# Side-chain swaps in a minibinder against DhaL

The target was DhaL, the ADP-binding subunit of phosphoenolpyruvate-dihydroxyacetone phosphotransferase from Gammaproteobacteria: MNISPHHLPRFFKAINTELDSNADEIIGLDQAIGDGDHLTNLQRGLKAVQKIEVELSEMNWSDALMKIGMTLMSTMGGASGSLFGSFFLAMSKAAKGKTMDAQHLAAMFDAGVSSVKQRGKADIGEKTMLDSLIPACESLKQDVATNQDLAVTVANLKQAAEKGMLSTEAMVATKGRASFLGERARGHLDAGARTSQLIISVIADEVIHIQNEN

The starting binder had 92 residues: KESKMARDLRRLLRRALRSPSDDEEEALDAVIKLLISRHPDEFSKFFDSPGEAYDYFYQLLNNFEENNGDGDIDDVDDALEAIVDFMDDDDQ

The two are predicted to dock like this:
């Protein structure tokens, strides 16, 4: 796997394009059962990270991930800011002194997911971003442990994230504003699960594109 | 392990959040001085200078106030806990 911090601008561009393309849907989900500011907060954080992408591209992975996490923490705001920030800070710690390969990527992602679980005091089935992150993480860990082909690993990862995201439609929320809706939260996807799934999917696609570039 | 920095940082930033804007600058200065005097190794891991640290915490508080309405102190506390957890784990 040939991924380095020099690829970060490509990842940021893919993420920003995907969020923009799905903006009306994400806003609608968040207005239905959330605070209505999730996408705005997320895009503010990602724009701040994008402004420093040249600096990030010259760092090692641990330093770049730390800087991304700190930037998201201070610019996104809201509960999502602390969760996204924590995710990247945990990945930074797991990446320290390590090369980027499939095994270390899986360990980093697992550390990020564990940090969000602890910070958010939530788990699978509670109608949060974890409903996308946890299935994706389990899929990645399994395929890495069995030395699965990268293209199959990416396809499985994207499918697991999507299935987890879609499963939130039937859930009752335990956190945030949606928790006050009770049974009325059913029938709406979780906005954080949707944005997390979209981000995972475009990063996974970009990894395949980079791998296919001689 | 060392939650003293977390308590000191949270106490001073909570004071800044609840204060008039003039007191906010004083509270941020106190946070920076406290971090440098009591936790110089942790400070240097995150900030190249006192000015960078000031700008970071100023942005954290202002973004929280501007983009989260009346300010949910729990969101600021969550961010601070994440930063402190990262700093504390770095030494293990």
């Amino acid at each position: 796997m040939n991924i380095s911090p020099h690829h970060l601008p490509r990842f940021f561009k893919a993420i920003n394009t995907e969020l923009d393309s799905n903006a009306d849907e994400i806003i609608g989900l968040d207005q239905a059962i959330g605070d209505g500011d999730h996408l705005t907060n997320l895009q503010r954080g990602l724009k701040a990270v994008q402004k420093i992408e040249v600096e990030l591209s010259e760092m090692n992975w641990s330093d770049a991930l730390m800087k991304i996490g700190m930037t998201l923490m201070s610019t996104m705001g809201g509960a999502s800011g602390s969760l996204f920030g924590s995710f990247f800070l945990a990945m930074s710690k797991a990446a320290k002194g390590k090369t980027m390969d499939a095994q270390h990527l899986a360990a980093m992602f697992d550390a990020g997911v564990s940090s969000v679980k602890q910070r958010g005091k939530a788990d699978i089935g509670e109608k949060t971003m974890l409903d996308s992150l946890i299935p994706a993480c389990e899929s990645l860990k399994q395929d890495v442990a069995t030395n699965q082909d990268l293209a199959v690993t990416v396809a499985n990862l994207k499918q697991a994230a999507e299935k987890g995201m879609l499963s939130t439609e039937a859930m009752v929320a335990t956190k945030g504003r949606a928790s006050f809706l009770g049974e009325r939260a059913r029938g709406h996807l979780d906005a954080g699960a949707r944005t997390s799934q979209l981000i995972i999917s475009v990063i996974a696609d970009e990894v395949i594109h980079i791998q296919n570039e001689n | 392990k060392e939650s003293k920095m977390a308590r000191d940082l949270r106490r001073l930033l909570r004071r800044a959040l609840r204060s008039p804007s003039d007191d906010e600058e004083e509270a941020l200065d106190a946070v920076i001085k406290l971090l440098i005097s009591r936790h110089p190794d942790e400070f240097s891991k995150f900030f190249d200078s006192p000015g960078e640290a000031y700008d970071y915490f100023y942005q954290l508080l202002n973004n929280f106030e501007e983009n989260n309405g009346d300010g949910d102190i729990d969101d600021v506390d969550d961010a601070l806990e994440a930063i402190v957890d990262f700093m504390d784990d770095d030494d293990q």

The site included target methionines M66, M70 and M73, the stretch from S74 to G78, and the basic residues R44, K93 and R119. The binder faced it mainly with helices 4 and 5.

All structures and outcomes here came from computation, not experiment. Each candidate carried swaps at binder positions and was compared with the parent, the best design up to that point.

## Candidate 1

Predicted binding under Y to S at position 56 and A to P at position 82 was severely impaired. Binder Y56 had rested against target M70 and S74 and hydrogen-bonded to the M70 backbone, while binder A82 only grazed the target. No reliable pose emerged. Removing the ring or placing proline inside helix 5 could each have been responsible.

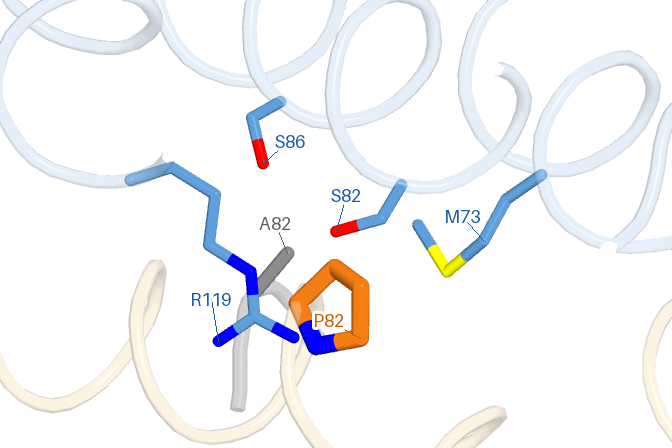
A to P at position 82 near target M73, S86 and R119, with the old side chain gray, the new one orange and target residues blue. Dashes in these pictures mark polar contacts in a single prediction; the text counts only contacts that most of the models share.

## Candidate 2

With L to H at position 60 and A to V at position 79, predicted binding went down sharply. Binder L60 had touched target S74, and binder A79 target M73. The candidate could not be placed confidently, perhaps because histidine added polarity or valine crowded the methionine.

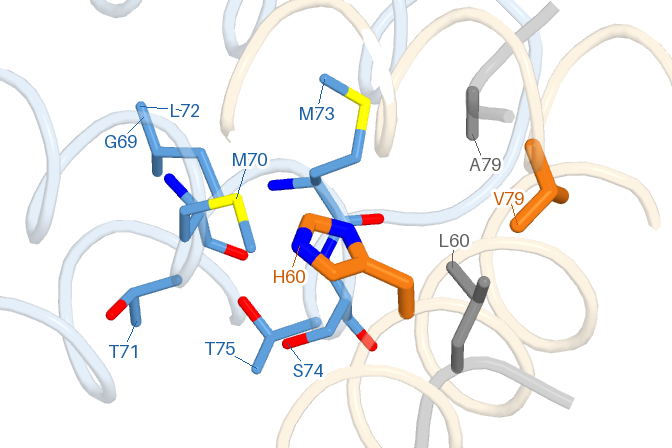
L to H at position 60 and A to V at position 79, overlaid on the parent's pose near target M73 and S74.

## Candidate 3

Computed affinity following D to Q at position 75, A to I at position 79 and F to L at position 86 decreased greatly. The old residues had met, respectively, target G78, target M73, and target M66, L89 and K93. The new pose was uncertain. Crowding at position 79 was again plausible, but inseparable from the other swaps.

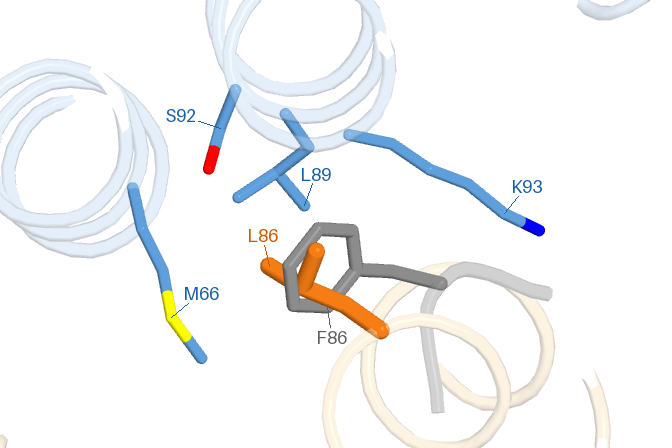
F to L at position 86 near target M66, L89 and K93.

## Candidate 4

Y to M at position 56, A to S at position 82 and I to V at position 83 seemed highly unfavorable to modelled binding. No dependable complex was found. Binder Y56 and I83 had both covered target M70, with I83 also reaching target M73, so the swaps may have thinned this hydrophobic packing.

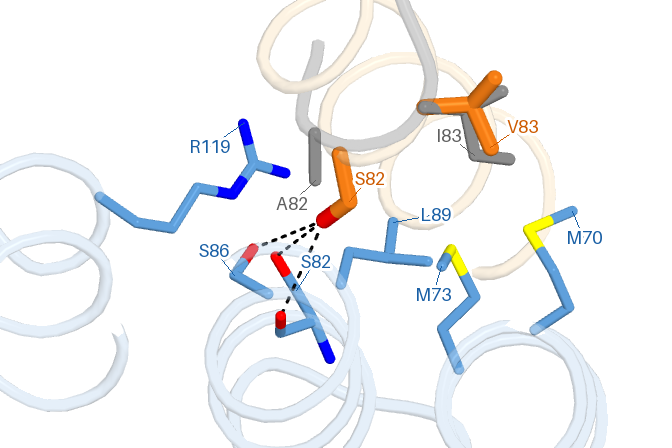
A to S at position 82 and I to V at position 83 near target M70, M73 and S86.

## Candidate 5

Predicted binding under F to Y at position 64 and D to E at position 78 was improved. Binder F64 had lacked a steady contact, whereas tyrosine hydrogen-bonded to the backbone of target M73 and lay against target G77. Binder D78 had leaned on target R119, while glutamate only brushed target S82 and R119. The added hydroxyl was thus the likelier cause, though it was not tested alone. Both swaps were carried forward.

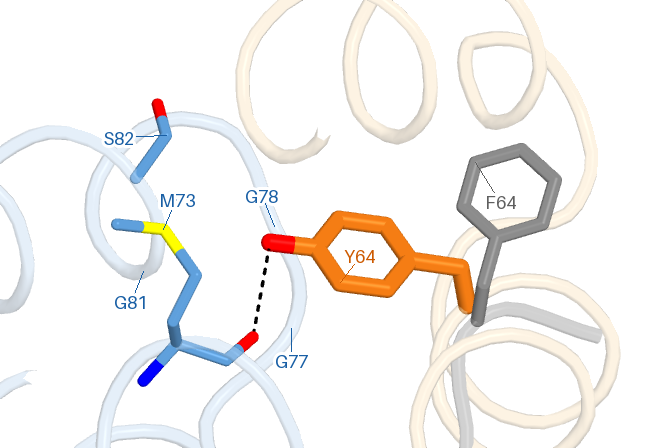
F to Y at position 64 near target M73 and G77.

## Candidate 6

With Y to Q at position 64 and N to W at position 67, expected binding fell steeply. The pose was unresolved. Glutamine probably could not reproduce the ring's packing on target G77 or its reach to the target M73 backbone, and tryptophan added bulk where binder N67 had met target R44.

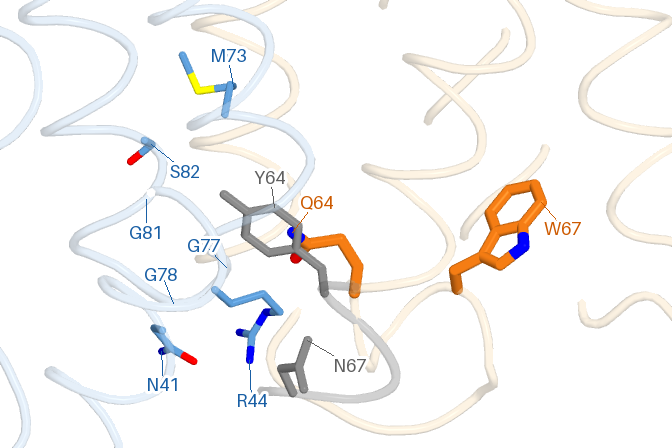
Y to Q at position 64 and N to W at position 67, overlaid on the parent's pose near target R44, M73 and G77.

## Candidate 7

Computed affinity following E to L at position 81 and A to G at position 82 decreased. Position 81 skimmed target R119 both before and after. Binder A82 had nestled against target M73 and R119, but glycine made only faint contacts. Losing a methyl group, helix stability or a negative charge near the arginine could have contributed.

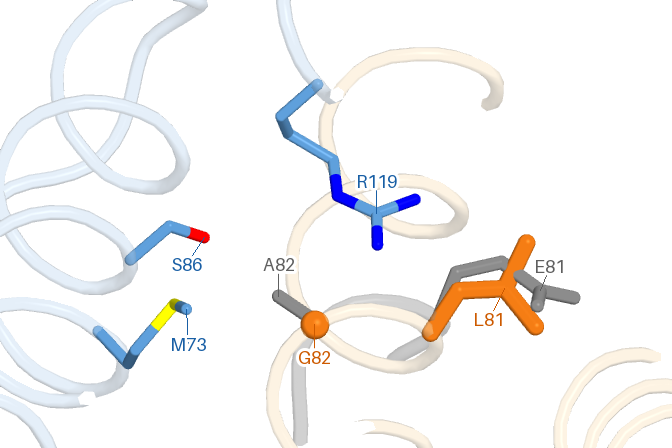
E to L at position 81 and A to G at position 82 near target M73, S86 and R119.

## Candidate 8

E to L at position 52 and F to Y at position 86 appeared very unfavorable to predicted binding. No trustworthy pose remained. Leucine could not keep the salt bridge from binder E52 to target K67, and tyrosine added a hydroxyl that may have been poorly suited to the nonpolar target M66 and L89, where binder F86 had sat.

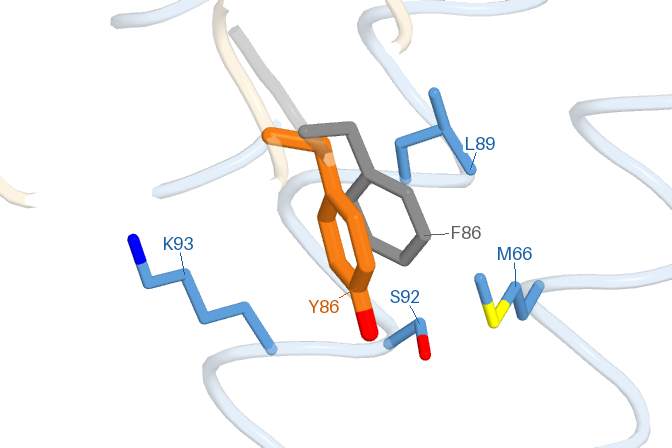
F to Y at position 86 near target M66 and L89.

## Candidate 9

Modelled binding under Y to T at position 56 was greatly impaired. This swap alone left the binder without a reliable placement. Threonine retained a hydroxyl but was presumably too short to reach the target M70 backbone or cover target M70 and S74.

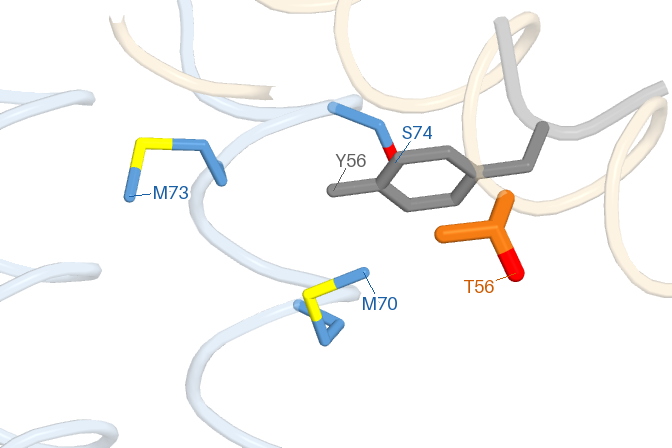
Y to T at position 56, overlaid on the parent's pose near target M70 and S74.

## Candidate 10

With N to S at position 63, N to Y at position 67 and D to E at position 85, predicted binding dropped sharply. The old residues had supplied, respectively, a hydrogen bond to the target S74 backbone, packing on target R44 and a salt bridge with target R119. With no credible new pose, the loss could not be traced to one swap.

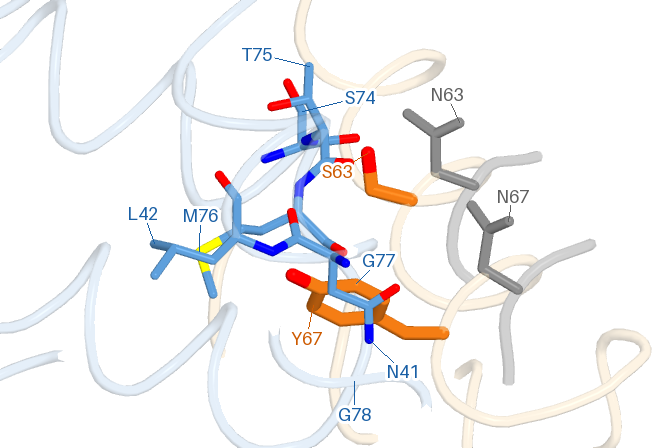
N to S at position 63 and N to Y at position 67, overlaid on the parent's pose near target N41, S74 and T75.

## Candidate 11

Expected affinity following E to D at position 78 and A to L at position 82 decreased. Position 78 kept its marginal contacts, while leucine retained alanine's packing and added target S82 and S86. Elsewhere, binder D90 gained a salt bridge with target K96, and binder N67 lost contact with target R44. These contacts did not readily explain the decline.

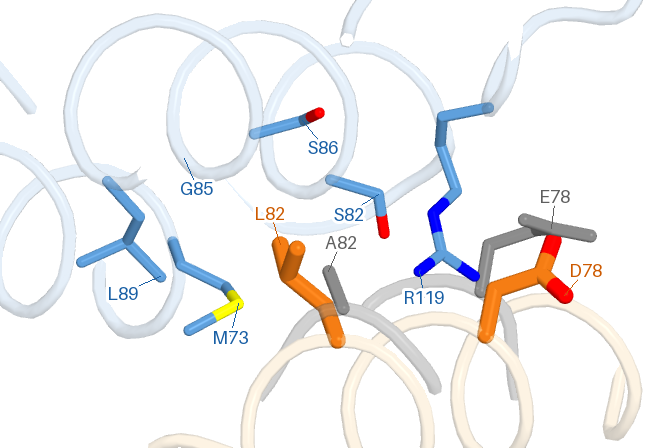
E to D at position 78 and A to L at position 82 near target M73, S82, S86 and R119.

## Candidate 12

N to T at position 63 was favorable to predicted binding. Both residues hydrogen-bonded to the target S74 backbone and touched target T75, so the contacts offered no clear explanation. The less flexible threonine may have made the same bond at a lower entropic cost. This candidate became the parent.

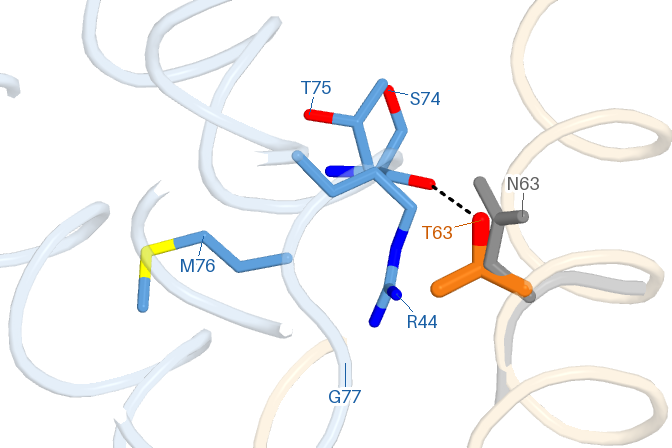
N to T at position 63 near target S74 and T75.

## Candidate 13

Computed binding under E to K at position 52 and Y to I at position 56 was severely impaired. No convincing complex emerged. Binder E52 had only grazed target K67 in this parent, but lysine could have repelled it. Isoleucine lacked the ring and hydroxyl that had engaged target M70.

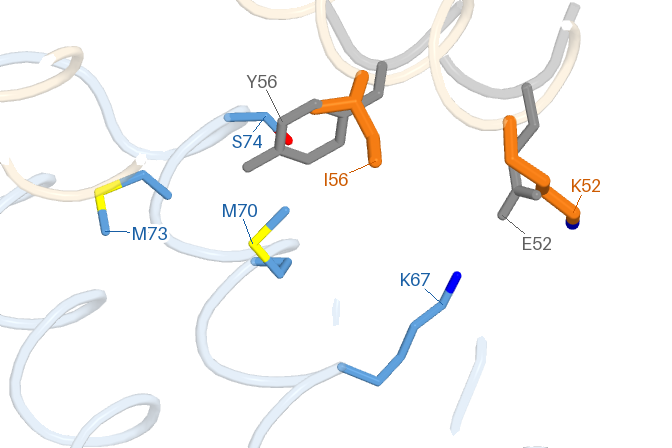
E to K at position 52 and Y to I at position 56, overlaid on the parent's pose near target K67, M70 and S74.

## Candidate 14

With Y to R at position 56, modelled binding went down steeply. The pose was again uncertain. Arginine offered length and hydrogen-bond donors, but a flexible, charged chain was apparently no substitute for tyrosine against target M70 and S74.

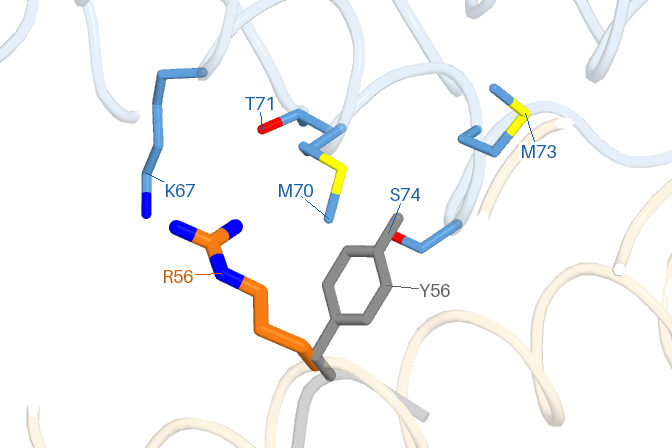
Y to R at position 56, overlaid on the parent's pose near target K67, M70 and S74.

## Candidate 15

Predicted affinity following F to M at position 46 and F to L at position 86 decreased greatly. Both rings had contacted target M66, and binder F86 also target L89. The candidate had no dependable pose despite its nonpolar replacements, suggesting that shape mattered at one or both positions.

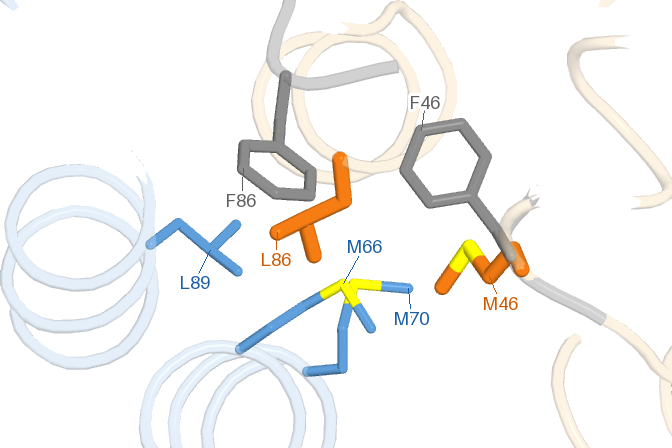
F to M at position 46 and F to L at position 86, overlaid on the parent's pose near target M66, M70 and L89.

## Candidate 16

D to K at position 41, F to V at position 46 and Y to F at position 58 were together favorable to computed binding. Positions 41 and 58 had no persistent target contact before or after. Valine kept the contact with target M66 and added target M70, which binder F47 now also reached. The smaller residue may have let its neighbor settle closer, although no swap was isolated. All three were kept.

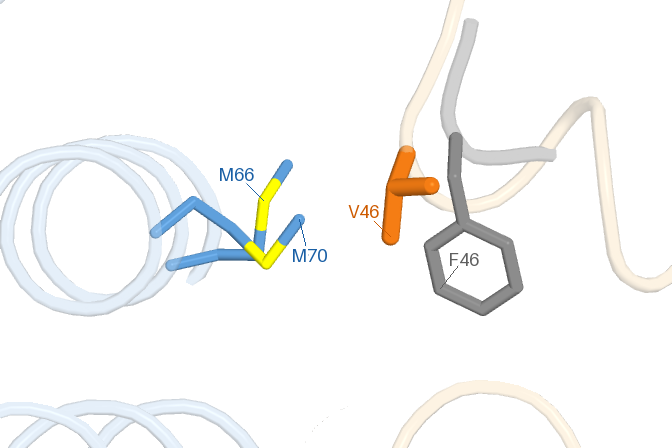
F to V at position 46 near target M66 and M70.

## The best design and what the predictions favored

Candidate 16, which also inherited T63, Y64 and E78, was best overall and was predicted to bind far better than the starting binder: KESKMARDLRRLLRRALRSPSDDEEEALDAVIKLLISRHPKEFSKVFDSPGEAYDYFFQLLNTYEENNGDGDIDDVDEALEAIVDFMDDDDQ

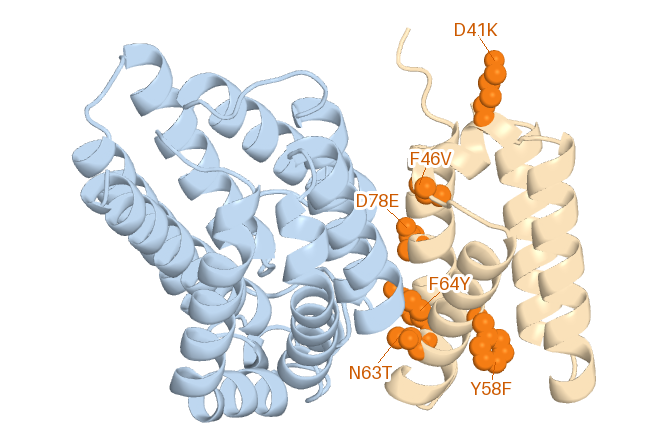
The final complex, with the target pale blue, the binder pale orange and side chains that differ from the start as orange spheres.

The predictions favored hydrogen bonds from helix 4 to the target backbone: binder Y56 to target M70, binder T63 to target S74, and binder Y64 to target M73. Single swaps directly supported tyrosine at position 56 and threonine at 63.

The favored design covered the target methionines with nonpolar binder residues V46, F47, A79, A82, I83 and F86. Around them, acids met basic groups: binder E52 paired with target K67, binder E78, E81 and D85 with target R119, and binder D89 with target K93.

The predictions argued most clearly against replacing binder Y56. On the weaker evidence of combined swaps, they also discouraged enlarging position 79, replacing alanine at 82 or phenylalanine at 86, placing large aromatics at 67, and removing the acids that faced the target's positive charges.